Student: What chemical problem does this site pose?

Tutor: The target, an HU family DNA-binding protein from Marinobacter, presents greasy side chains and an exposed strand edge, bordered by lysines and arginines. A binder has to accommodate nonpolar surface, backbone hydrogen bonding and charge together. All structures and binding outcomes here are computed, not measured.

Student: Here is the target: MRKPELAASIAERTGLTREKASEVITTVTDQISAAAARGEDTTLIGFGTFNIRAREARDGRNPQTGAAIRIPASKTVGFKAGKALKDAFR

And the starting binder, our first template: SNKFEQVVLLPVLMTKTAFRINRLEKKKGKPDYKRIAQLQSKLEIMKNRTAELMGVDKFEFEIEFDEEDQ

Predicted structure:
Amino acid sequence: MRKPELAASIAERTGLTREKASEVITTVTDQISAAAARGEDTTLIGFGTFNIRAREARDGRNPQTGAAIRIPASKTVGFKAGKALKDAFR
Amino acid sequence: SNKFEQVVLLPVLMTKTAFRINRLEKKKGKPDYKRIAQLQSKLEIMKNRTAELMGVDKFEFEIEFDEEDQ
């Protein structure tokens, strides 16, 4: 399913125009992405959870050489599938 | 940005792929190891694509199968 097909389905079920339905989808995806950028988890019950782990940059040492190194910041995003999503593929 | 892909499409496809792998692993008889390996590789590609789209270092995918799924 592509974004236009989802927008059509939302419009049909809610009475929204397809244009408004498309704006809703964009807002949802923008908000989830913005929350992830802030390190904030998002849970959509039934669909799944986006969880965020961030580590700040720090100083360290190369364990092979002992040389001072800068360990850059890192960010990991995870997704755990929810029950309704899993049930769709059972 | 490809926010619909990273938030909706890829999580759904990874879940579908994980269920296909699980069903092939549970199938009676000799497992189709070639097909399982192909699907596992596809799952890794999807995780790497998701990390790229999100601009993060790593993307992790987690799913729990209960006894009914296995």

Should I expect the binder mutations V7K, E62G and E64P to boost binding?

Tutor: No, expect a steep decline, with no reliable pose. V7, in the first helix, sat against target T29, I32 and F50, an awkward place for charge. E62 paired with the target's strand, and E64 formed a salt bridge with target K80. Glycine and proline may unsettle that stretch, but the causes can't be separated.

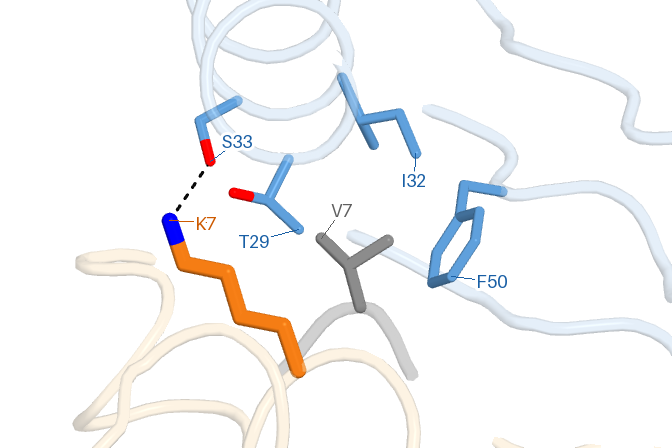
V7K near target T29, I32, S33 and F50, with the old side chain gray, the new orange and target residues blue. Here and below, any dashes link polar atoms that lie close in one sampled model; the description keeps to bonds found in a majority of the models.

Student: How would binding shift with K16I, D57T and E60M?

Tutor: It would likely weaken. I16 still touches target F89, and T57 and M60 preserve the backbone hydrogen bonds. However, binder positions 58 and 60 both lose target T76, so strand pairing alone may not suffice.

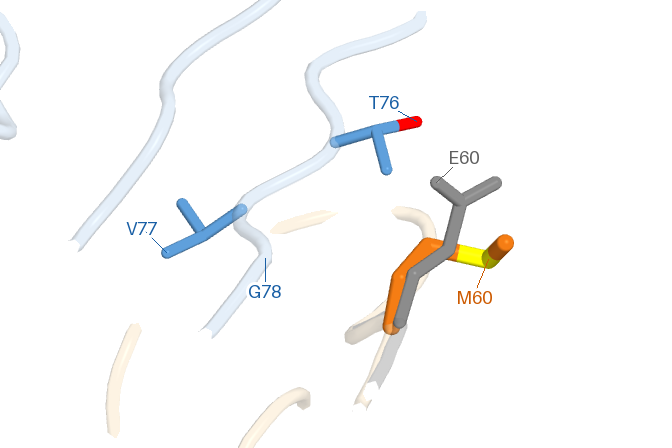
E60M beside target T76, V77 and G78.

Student: Do P11L, I45M and E68D make the binder stickier?

Tutor: No, much less sticky, by prediction. Leucine adds target F47 to proline's partners, F50 and F79, but binder K3 loses target D30 and S33. Positions 45 and 68 hardly engage, so I suspect the larger residue 11 displaces the first helix.

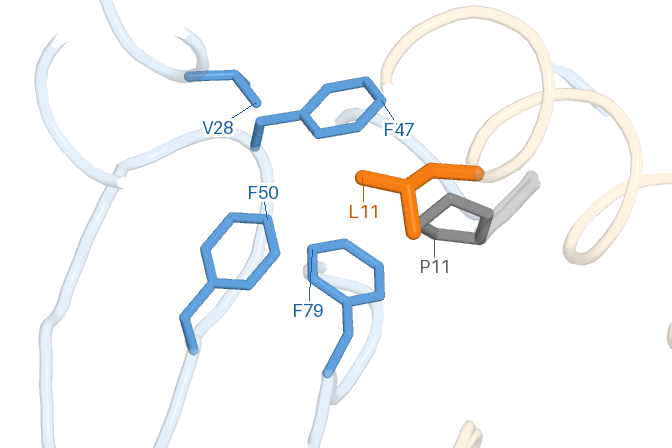
P11L among target V28, F47, F50 and F79.

Student: Would a variant with F4M, F19M and I45M beat the template?

Tutor: Probably not; it would fall far short. F4 nestled against target R2, K3, L6 and I25, whereas methionine reaches only T29. M19 loses target R90, and binder K3 again loses its partners. Flexible chains may replace these flat rings poorly.

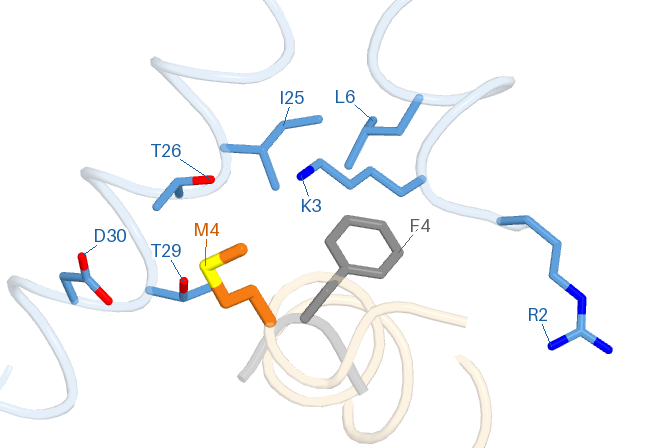
F4M with target R2, K3, L6, I25, T29 and D30.

Student: Do K3Y, E64D and E68N reduce the binder's hold?

Tutor: No, the predicted hold becomes firmer, and this variant becomes the template. Y3 gives up the salt bridge to target D30 but lies across T29, D30 and S33. D64 loses target K80 while keeping its backbone bond to K86, and N68 grazes K83. Salt bridges to target R90 also disappear, so added packing may outweigh lost charge pairs.

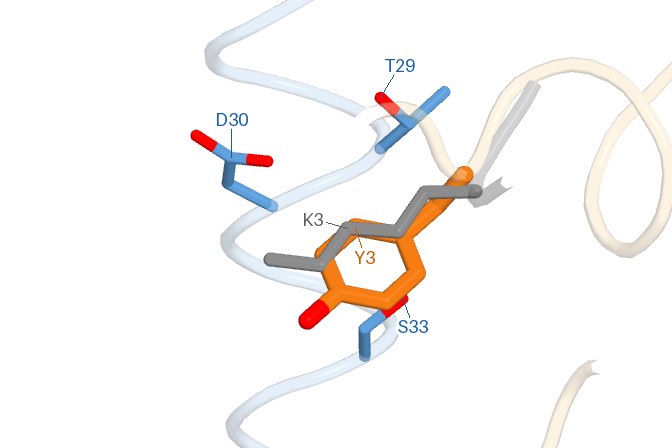
K3Y beside target T29, D30 and S33.

Student: Should I expect Y3K, F4M and P11L to help?

Tutor: No, expect a large decline. L11 again reaches target F47, but binder K3 has no lasting contact, M4 meets only target T29, and V7 loses its packing. The start of the helix seems to come unseated.

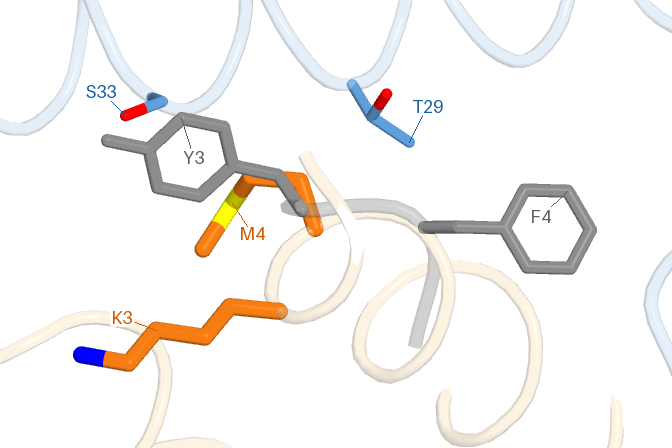
F4M and Y3K near target T29 and S33, with the old binder overlaid on the new pose.

Student: How would binding shift with R23K, E60Q and F61H?

Tutor: It would probably not shift. K23 preserves the hydrogen bond to target F89's backbone. Q60 loses a salt bridge to target R53 but retains T76 and the strand pairing, while H61 only brushes target F79. Neither that charge pair nor the phenyl ring appears essential.

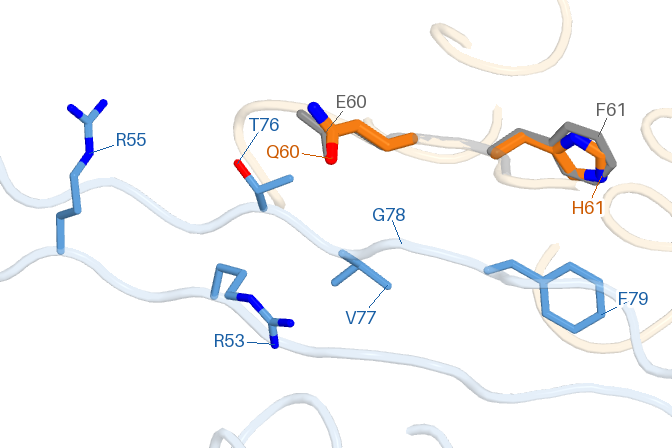
E60Q and F61H near target R53, T76, V77 and F79.

Student: Do V7M, F19Q and F65Y make it stickier?

Tutor: No, likely less sticky. M7 adds target S33, but Q19 trades packing on target K86 and R90 for a hydrogen bond to K86's backbone. Y65 loses the backbone bond to target R90. Those losses may outweigh the gain.

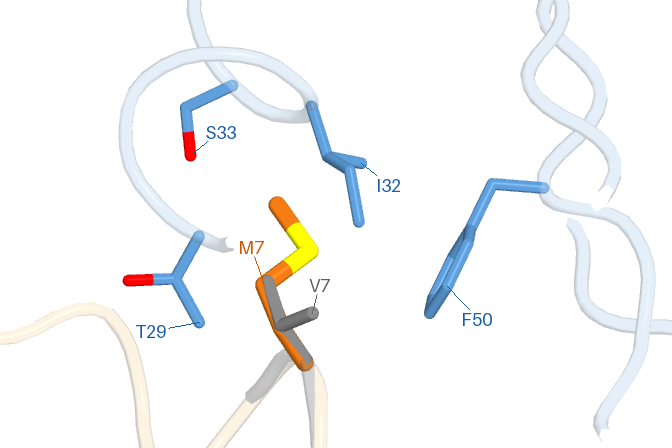
V7M among target T29, I32, S33 and F50.

Student: Would F4M, L9I and D57N beat the template?

Tutor: Probably not; they would fall well short. N57 keeps aspartate's contacts, and L9 was already peripheral. M4 abandons the ring's site and Y3 loses its packing, which again implicates position 4.

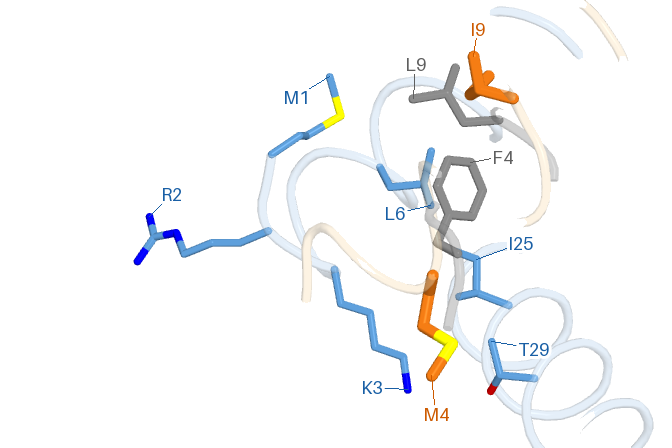
F4M and L9I near target M1, R2, K3, L6, I25 and T29.

Student: Do V12S, K16I and V56M reduce the hold?

Tutor: Yes, the modelled hold is reduced. Loop residue M56 gains target A36 and I52, and I16 keeps F89, but M54 loses target F50. Small, polar S12 scarcely reaches target F47, L85 and F89, plausibly leaving valine's greasy patch underfilled.

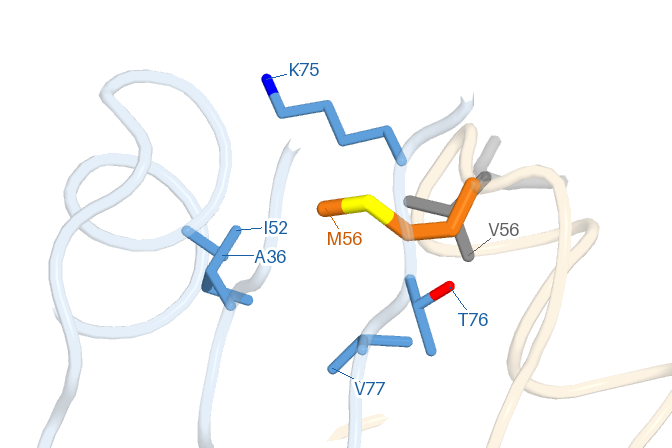
V56M among target A36, I52, K75 and V77.

Student: Should I expect a boost from Y3K, V12K and K58D?

Tutor: No, expect a decline, even though binder K3 recovers its salt bridge to target D30. K12 loses target F47 and brings charge to a nonpolar patch, a likely cost. D58 loses a backbone bond to target K75.

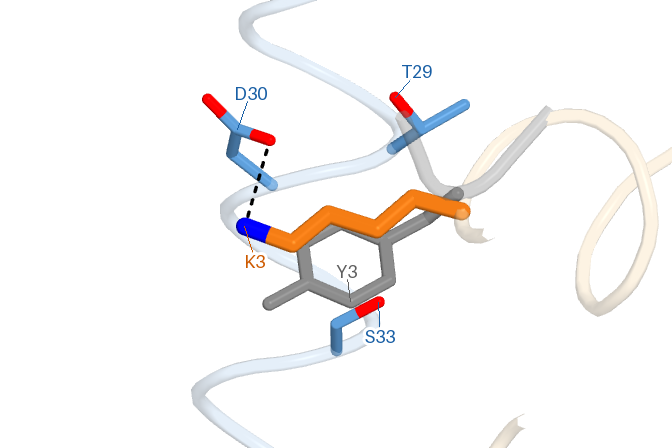
Y3K next to target T29, D30 and S33.

Student: How would binding shift with F4A, M54A and E60D?

Tutor: It would likely weaken sharply. Alanine vacates the ring's site at 4 and, in the second helix, loses M54's contacts with target F50 and V77. D60 retains the salt bridge to target R53 but misses T76. Every side chain shrinks, so lost packing is the probable cause.

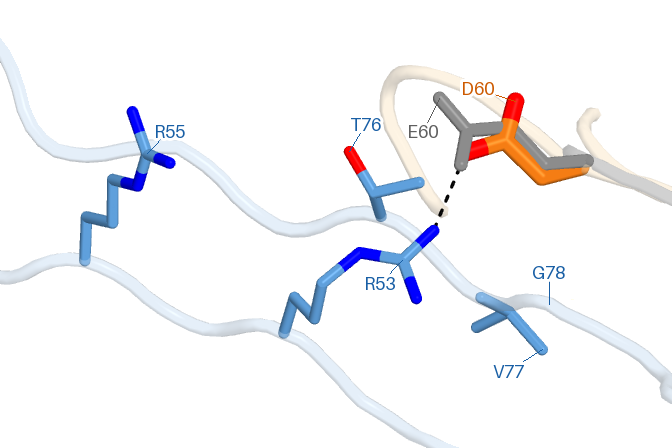
E60D near target R53, T76 and V77.

Student: Do P11L, V12M and D69E make it stickier?

Tutor: No, far less sticky in the prediction. L11 adds target F47 and M12 reaches I10 and V24, but the pose moves and Y3 disengages. E69 loses target K83 and K86. Extra bulk in mid-helix may pry the binder out of position.

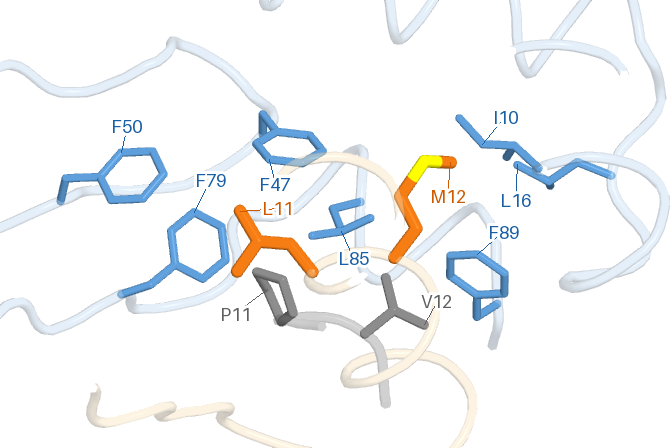
V12M and P11L among target I10, F47, F50, F79 and F89.

Student: Would Y3W, F59W and E60K beat the template?

Tutor: Probably not, by a wide margin, and no dependable pose emerges. Tryptophan might crowd Y3's site or F59's place along target V77, G78 and F79. K60 could repel target R53, glutamate's former partner. Without a pose, these remain guesses.

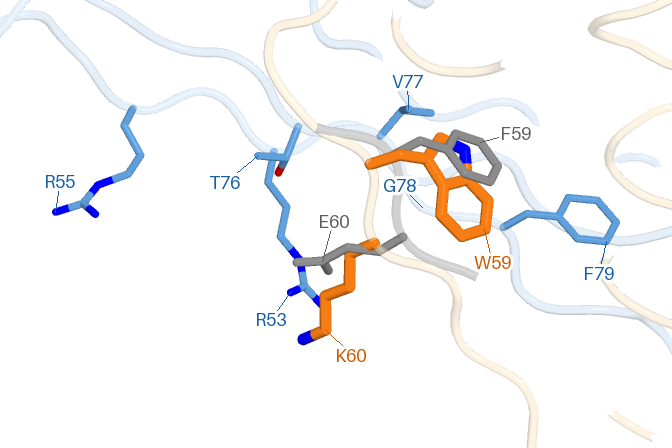
E60K and F59W near target R53, R55, V77, G78 and F79.

Student: Do F19H, R23I and Q70E reduce the hold?

Tutor: Yes, a weaker hold is predicted. H19 gains a hydrogen bond to target F89's backbone but loses K86. Isoleucine cannot donate R23's side-chain hydrogen bond to F89, and E70 loses backbone pairing with target K83. Any of these could contribute.

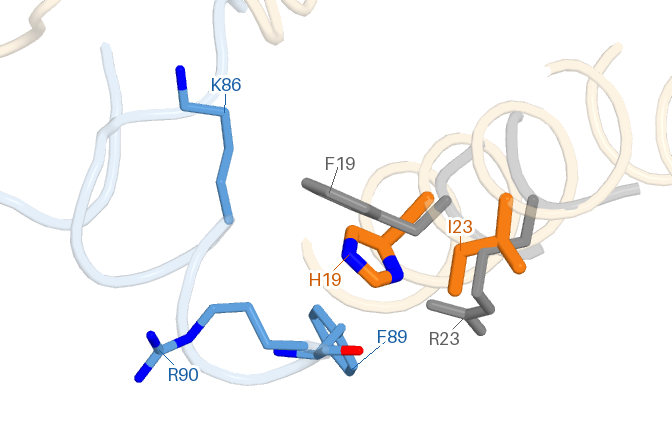
F19H and R23I beside target K86, F89 and R90.

Student: Should I expect F4W, V7Y and L9R to boost binding?

Tutor: Yes, a boost is likely, making this the template. W4 retains target R2, K3, L6 and I25, while Y7 keeps I32 and F50 and exchanges T29 for S33. R9 sits near the like-charged target R2, so the larger rings are the more plausible benefit, though neither is tested alone.

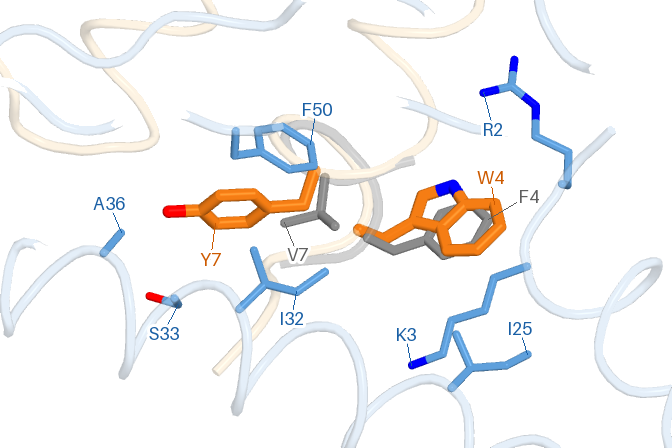
F4W and V7Y among target R2, K3, I25, I32, S33 and F50.

Student: How would binding shift with F19L, E67I and D69N?

Tutor: It would probably not shift, so the template stays. L19 keeps target K86 and F89 but loses R90. I67 makes no stable contact, and N69 gives up target K83 and the K86 salt bridge. Leucine seems adequate, and these tail charges dispensable.

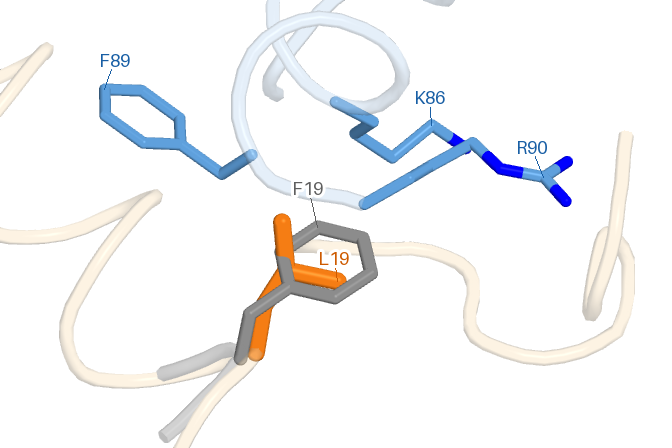
F19L beside target K86, F89 and R90.

Student: Which design is best overall, and what does this target want?

Tutor: The best predicted binder carries K3Y, F4W, V7Y, L9R, E64D and E68N: SNYWEQYVRLPVLMTKTAFRINRLEKKKGKPDYKRIAQLQSKLEIMKNRTAELMGVDKFEFEIDFDENDQ

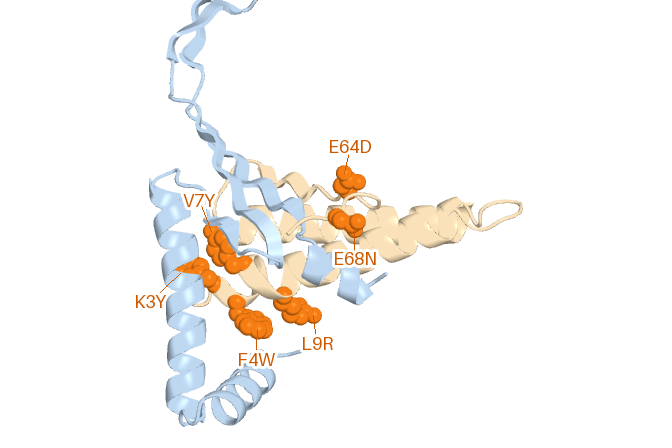
The final complex, with the target pale blue, the binder pale orange and mutated side chains as orange spheres.

The predictions favor aromatics early in the binder's first helix: tyrosine at 3 over target T29, D30 and S33, tryptophan or phenylalanine at 4 against target L6 and I25, and tyrosine at 7 against target I32 and F50. They favor compact, nonpolar P11 and V12 on the target's phenylalanines, a hydrophobe at 19, and a hydrogen-bond donor at 23.

They also favor keeping M54 and F59 packed, and binder residues 57 to 62 paired with the target's strand, with glutamate or glutamine at 60 reaching target T76. Several salt bridges appear expendable.

Avoid methionine or alanine at 4, leucine at 11, lysine at 7, and polar residues at 12. Because the mutations come in groups, these are inferences, best supported at 4 and 11, where large predicted losses recur.